# Reading a binder for ribonuclease VapC, one replacement at a time

Target, ribonuclease VapC from Bacteria: MIGLDTNVLVRFLVEDDPDQGRAARALFDRLTEADPGFLSREVMIETVWVLERAYRFDRAQISGALSGLLDAAELVIEAGEDIALALERYRKGGPGMADHMIRIAADRAGCDTVYTFDRKAAAQGDMTLLT

Starting binder: DFEGMSKTEAMQRLLKKMEKKNPGLIEELEELAKQDKRAFFRFLSAIFFIYRDSRSRNFLRQIREFREVAEDLYNSLKRQ

A model of the two together, with the target as the first chain:
Amino acid sequence: MIGLDTNVLVRFLVEDDPDQGRAARALFDRLTEADPGFLSREVMIETVWVLERAYRFDRAQISGALSGLLDAAELVIEAGEDIALALERYRKGGPGMADHMIRIAADRAGCDTVYTFDRKAAAQGDMTLLT
Amino acid sequence: DFEGMSKTEAMQRLLKKMEKKNPGLIEELEELAKQDKRAFFRFLSAIFFIYRDSRSRNFLRQIREFREVAEDLYNSLKRQ
């Protein structure tokens, strides 16, 4: 099993650099269910941010890409059920992917609330605005 | 819709469907192919993520096959 960094994953998904895209494709072609690639929760969150900010993809496009990764038999995704839940919330709106993941992690830990300075996270992400 | 037809046929069907909803799409792709290879593939990737068959568990294979067709399309449009 090999770990995949954000930049390798993004080149595979978008392939707007011919040389790195070819290398990423060759790497992904070697993956199997028996010898998979690993994607950490950090890589999944960062990938959303990169696609939003650097590539100007909208939430539907990003959700389509990440749903594909979640369903791939050749990939093992850390906290995949939590990522899938965060992605469903992200598709519907509200704050960014990282905020949805923060709220889910707080639920798993039994937190009473999550404090934030982010008005959108407070209003739409089930967090408490700190003023 | 990639299953049950060739990769090229699936891509052409997708582009025709999109062109009906967005007249001038093919012209934009032709311009991108001639002027900005990175933007061309970025734009096609965005289309693929929306319109791919999400019922398939073969996502990595879908991307590979899509890219092969996308490269063929790029080379064809660039030469025009």

Nothing here has been tested at the bench: the structures, and every effect on binding, are a model's predictions.

## A46M

Ala46 sits on the binder's helix 3, where its small side chain packs on the target's Phe57 and Gln61. The variant puts a longer, flexible Met there. Does A46M raise binding?

Prediction: It doesn't; it lowers it. The model finds no reliable placement for Met46. The likely reason is size: the space beside Phe57 and Gln61 seems to suit a small residue.

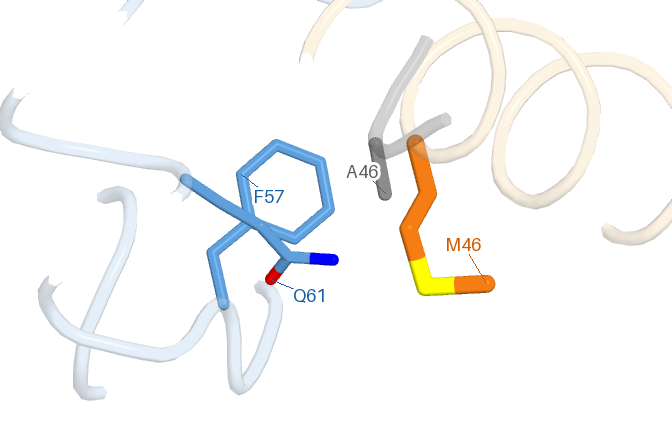
Close-up of A46M, with the old side chain in gray, the new one in orange and the target's Phe57 and Gln61 in blue. These views use one predicted model apiece and draw its polar contacts as dashes; some don't hold up in repeat predictions, and the text doesn't count them.

## F49L, I50N and L60N

Three greasy residues of the binder change together. On helix 3, Phe49 packs on the target's Leu13, Phe57, Gln61 and Ala65, and Ile50 on Ala60 and Gln61. On helix 4, Leu60 packs on Phe12, Phe28 and Glu74. Does this variant give the target a stronger partner than the baseline?

Prediction: No, a weaker one. None of the three new side chains settles into a dependable position. Two polar Asn residues probably suit these largely nonpolar surroundings poorly, but the variant can't say which replacement does the harm.

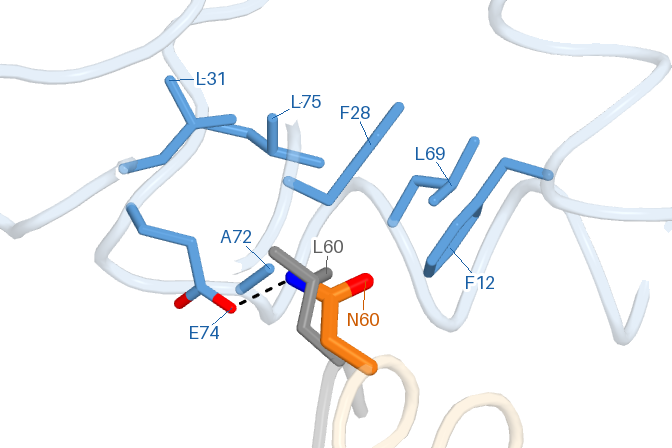
Close-up of L60N near the target's Phe12, Phe28, Ala72, Glu74 and Leu75.

## R52K

Arg52 lies in the loop between the binder's helices 3 and 4. Its side chain hydrogen-bonds to the backbone of the target's Gly64. Lys is also long and positively charged. What happens to binding in the R52K variant?

Prediction: It likely goes down. Lys52 has no clear resting place in the model. Since the charge is unchanged, positive charge alone is probably not what this spot requires.

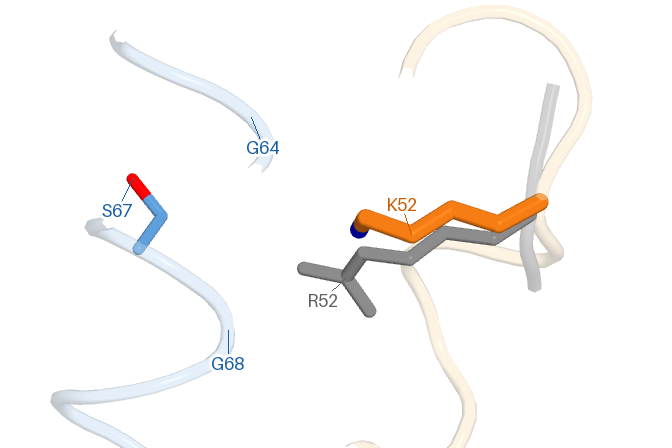
Close-up of R52K near the target's Gly64, Ser67 and Gly68.

## R55G

Arg55, in the same binder loop, has no steady contact with the target. Gly removes its side chain altogether. Does R55G raise binding?

Prediction: It does, and R55G joins the baseline. Gly55 only grazes the target's Asp71, while the binder's Phe49 now also packs on the target's Gly64. Losing a long side chain that held nothing steadily may cost little, though these contacts only partly explain the gain.

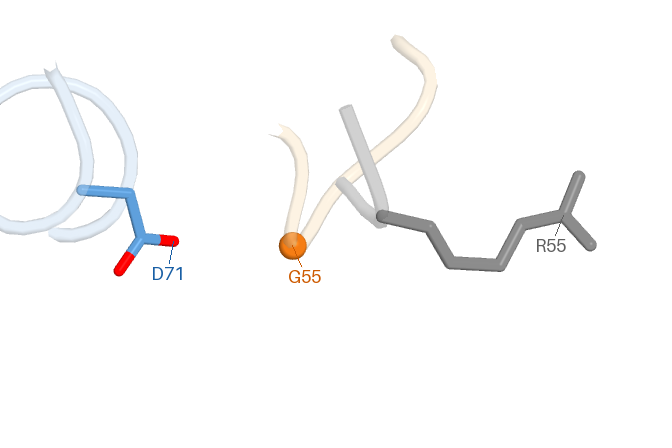
Close-up of R55G near the target's Asp71.

## A46I and R52Q

Here Ala46, against the target's Phe57 and Gln61, becomes the bulkier, branched Ile. Arg52, bonded to the backbone of the target's Gly64, becomes Gln, which is polar but uncharged. Is the result a stronger partner for the target than the baseline?

Prediction: No, a much weaker one. Neither new side chain is placed with confidence. Extra bulk at 46 may be part of the problem, but the two effects can't be separated.

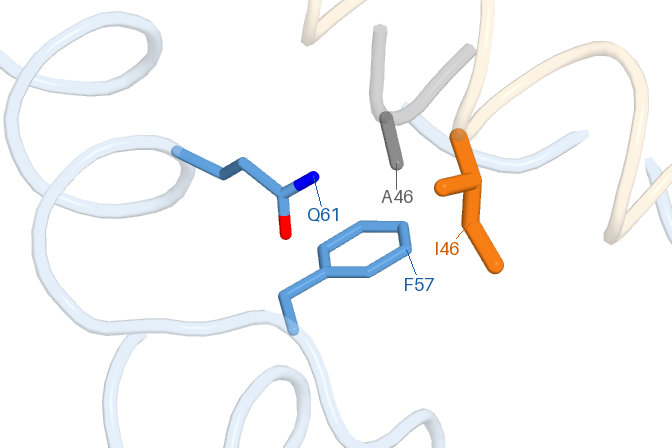
Close-up of A46I near the target's Phe57 and Gln61.

## F49L

This variant changes Phe49 alone. In the baseline, its ring packs on the target's Leu13, Phe57, Gln61, Gly64 and Ala65. Leu is still greasy, but smaller and not aromatic. What happens to binding?

Prediction: It likely goes down, and by a lot. Leu49 has no trustworthy position. Because Leu is also nonpolar, the loss probably reflects the missing size or aromatic ring rather than a lack of greasiness.

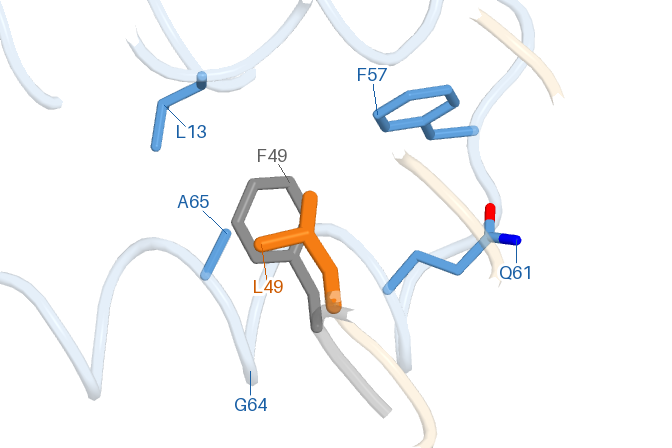
Close-up of F49L near the target's Leu13, Phe57, Gln61, Gly64 and Ala65.

## A46M, with Gly55 in place

The baseline now carries Gly55, and Ala46 still packs on the target's Phe57 and Gln61. Does A46M raise binding in this setting?

Prediction: It doesn't; it lowers it sharply. Met46 is once more left without a firm placement. Its larger size remains the simplest explanation.

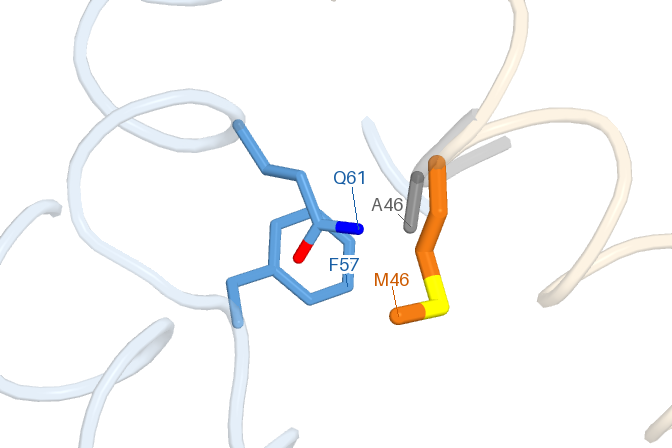
Close-up of A46M near the target's Phe57 and Gln61, with Gly55 in the binder.

## I50T, R52Q and F59W

Ile50 packs on the target's Ala60 and Gln61, and Arg52 bonds to the backbone of Gly64. Phe59, on the binder's helix 4, packs on the target's Leu13, Ala65, Gly68 and Leu69. They become Thr, Gln and Trp. Is this variant a stronger partner than the baseline?

Prediction: No, a far weaker one. All three new side chains are poorly defined. Trp59 may be too large for the space that Phe59 fills, but any of the three could be responsible.

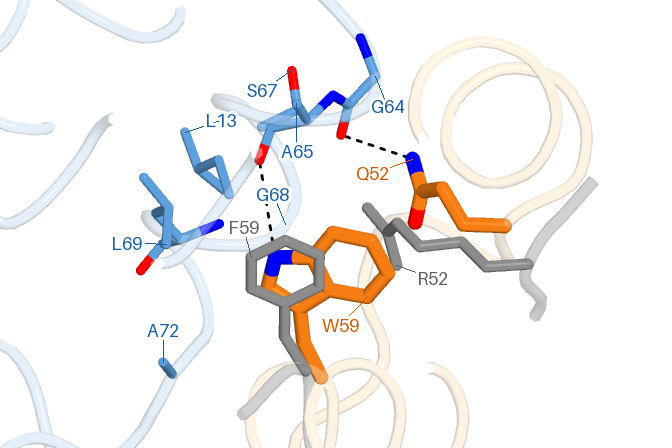
Close-up of F59W and R52Q near the target's Leu13, Gly64, Ala65, Gly68 and Leu69.

## A46V, S56A and F59W

Ala46, next to the target's Phe57 and Gln61, becomes Val. Ser56, a loop residue that just grazes the target's Asp71, becomes Ala. Phe59, packed on Leu13, Ala65, Gly68 and Leu69, becomes Trp. What happens to binding?

Prediction: It likely goes down, by a wide margin. The model commits to no position for any of the new side chains. Added bulk at 46 and 59 is a plausible cause, with the shares unknown.

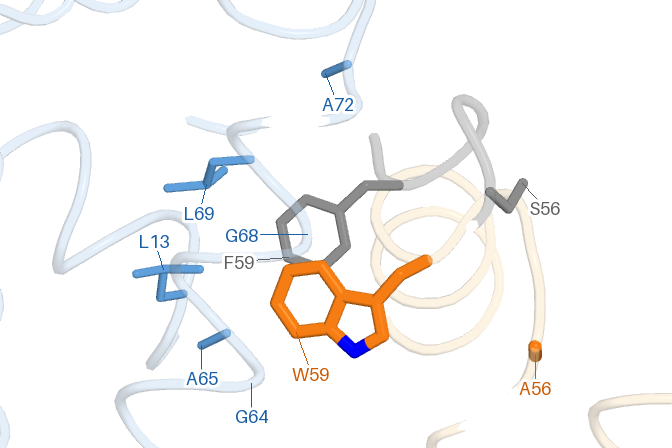
Close-up of F59W and S56A near the target's Leu13, Gly64, Ala65, Gly68 and Leu69.

## S45T, A46G and I63V

On helix 3, the side chain of Ser45 hydrogen-bonds to the backbone of the target's Val14, and Ala46 packs on Phe57 and Gln61. On helix 4, Ile63 packs on the target's Phe12. The replacements are Thr, Gly and Val. Does the trio raise binding?

Prediction: It does, by a large step, and all three join the baseline. Thr45 now packs on the target's Phe57, Gly46 only skims Phe57 and Gln61, and Val63 keeps Phe12. Some contacts disappear: Arg38's hydrogen bond to the backbone of Asp16, Arg42's packing on Val14 and Phe49's on Gly64. A smaller residue at 46 may ease crowding, but the gain belongs to the group.

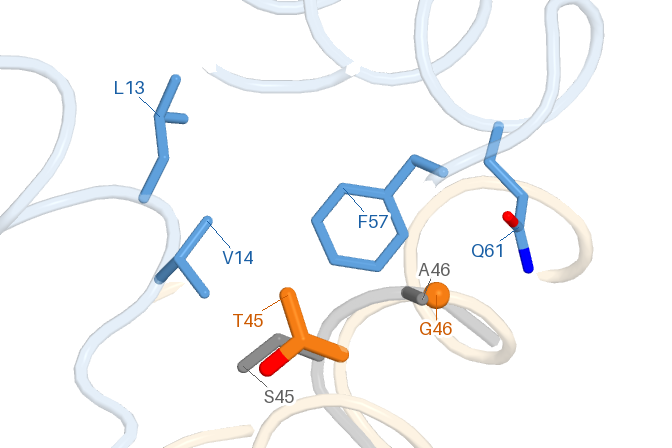
Close-up of S45T and A46G near the target's Leu13, Val14, Phe57 and Gln61.

## R38Q, R52K and F59L

Arg38, on helix 3, forms a salt bridge with the target's Asp16. Arg52 bonds to the backbone of Gly64, and Phe59 packs on Leu13, Gly68 and Leu69. They become Gln, Lys and Leu. Does the target gain a stronger partner than the baseline?

Prediction: No, a far weaker one. No new side chain has a settled position. Gln38 is uncharged and can't form a salt bridge with Asp16, which may contribute, as may either of the other changes.

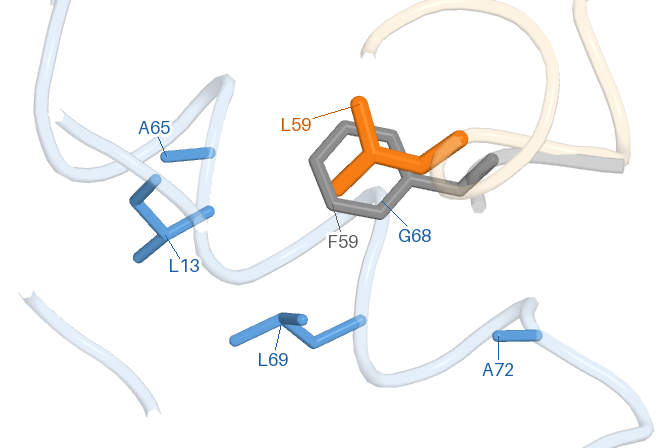
Close-up of F59L near the target's Leu13, Ala65, Gly68, Leu69 and Ala72.

## T45A

Thr45 of the baseline packs on the target's Phe57. Ala is smaller and has no hydroxyl group. What happens to binding in the T45A variant?

Prediction: It likely stays put, and the baseline keeps Thr45. Ala45 merely brushes the target's Leu13 and Val14, while the binder's Arg42 packs on Val14. That new packing may offset the contact lost at Phe57.

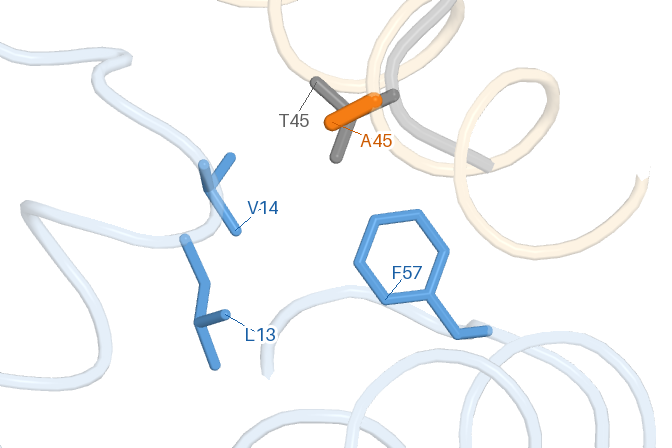
Close-up of T45A near the target's Leu13, Val14 and Phe57.

## R52H and E71H

In the loop, Arg52 hydrogen-bonds to the backbone of the target's Gly64. Near the end of helix 4, Glu71 just reaches the target's Arg25. Both become His. Does this pair raise binding?

Prediction: It does, and both replacements join the baseline. His52 keeps the bond to Gly64's backbone, and His71 packs on the target's Glu15. The backbones of Gly55, Ser56 and Arg57 also gain hydrogen bonds to Asp71. Removing the negative charge of Glu71 near Glu15 may help, though the pair isn't separated.

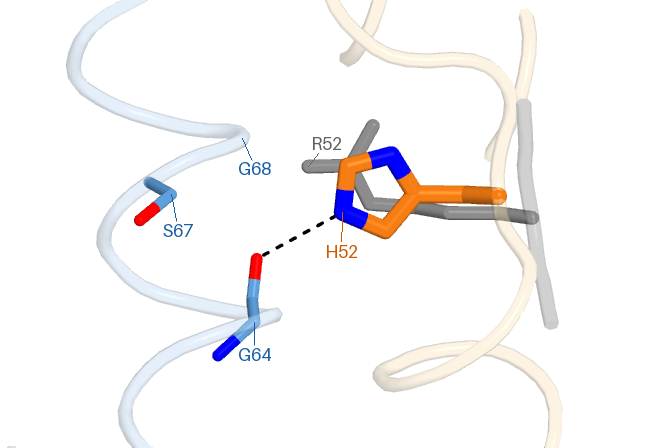
Close-up of R52H near the target's Gly64, Ser67 and Gly68.

## R42Q

Arg42, on helix 3, packs on the target's Tyr55 and Phe57 in the baseline. Gln is shorter and carries no charge. Is the R42Q variant a stronger partner than the baseline?

Prediction: Yes, a stronger one, and R42Q joins the baseline. Gln42 touches Tyr55 and Phe57 only lightly, so added contact doesn't explain the gain. Perhaps an uncharged side chain is easier to accommodate beside two aromatic residues.

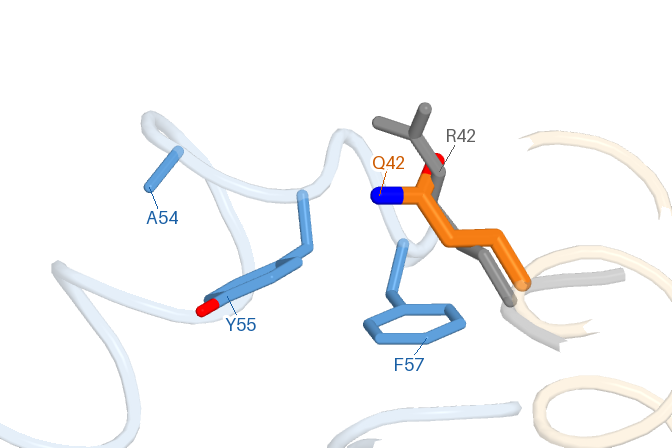
Close-up of R42Q near the target's Ala54, Tyr55 and Phe57.

## G46W

Gly46 lightly touches the target's Phe57 and Gln61. Trp brings the largest side chain of all. What happens to binding in this variant?

Prediction: It likely goes down, and steeply. Trp46 finds no convincing position. An aromatic partner for Phe57 might sound appealing, but bulk is probably the obstacle.

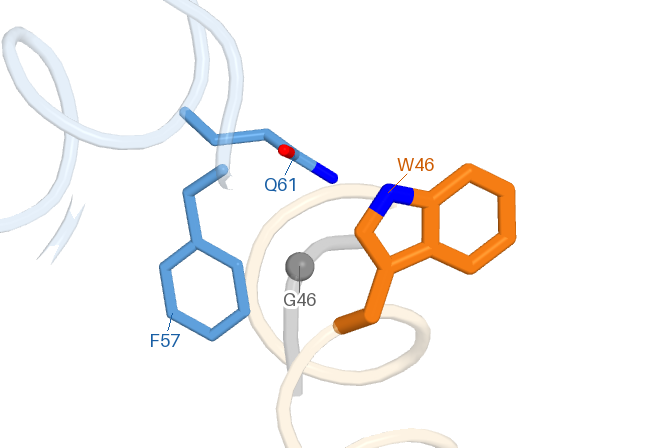
Close-up of G46W near the target's Phe57 and Gln61.

## F41K and L60M

Phe41, on helix 3, packs on the target's Glu15. Leu60 packs on Phe12, Phe28, Ala72, Glu74 and Leu75. They become Lys and Met. Does the pair raise binding?

Prediction: It doesn't; it lowers it. Lys41 hydrogen-bonds to Glu15's backbone, and Met60 keeps every Leu60 contact except Leu75. The binder's Phe59 gains Ala72, but Thr45 loses Phe57. Those small losses may matter, yet the contacts don't clearly account for the drop.

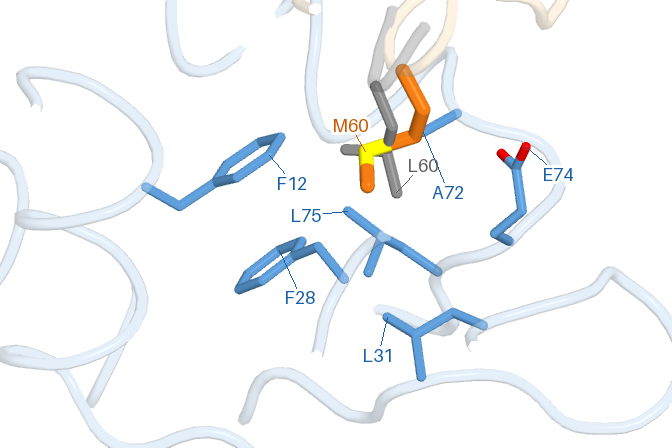
Close-up of L60M near the target's Phe12, Phe28, Ala72, Glu74 and Leu75.

## The best design

The last baseline stands as the overall best, with predicted binding far better than the start's. It carries R42Q, S45T, A46G, R52H, R55G, I63V and E71H.

Final binder: DFEGMSKTEAMQRLLKKMEKKNPGLIEELEELAKQDKRAFFQFLTGIFFIYHDSGSRNFLRQVREFREVAHDLYNSLKRQ

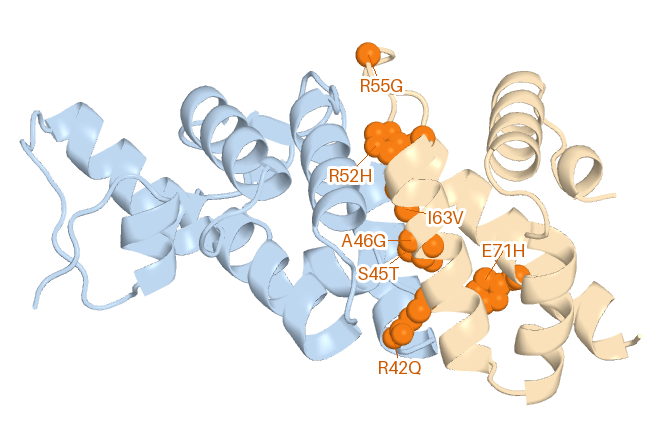
The whole final complex, with the target in pale blue, the binder in pale orange and the side chains that differ from the start as orange spheres.

## What this target wants from a binder

The predictions favor a greasy core with polar contacts around it. Position 49 wants Phe, facing the target's Leu13, Phe57, Gln61 and Ala65; Leu alone is predicted to cost a lot. Phe also looks best at 59, and Leu at 60, although their alternatives were only tried alongside other changes. Val at 63 works against Phe12 as part of a successful group.

Position 46 should stay very small. Met and Trp each lower predicted binding on their own, and Ile and Val do so in company. Gly is favored, but it arrived with two other replacements. Next door, 45 is tolerant: Thr and Ala come out level.

Around the core, Arg38 and Arg64 pair with the target's Asp16 and Asp29, so positive charge makes sense there. At 52, a side chain that holds Gly64's backbone is favored: Arg and His do so in the model, while Lys alone is predicted to weaken binding. Gly at 55 and uncharged Gln at 42 each help on their own. His at 71, beside Glu15, helps only as part of a pair.

What to avoid, then, is bulk at 46, a smaller side chain at 49, and the assumption that more contact or more charge always means tighter predicted binding.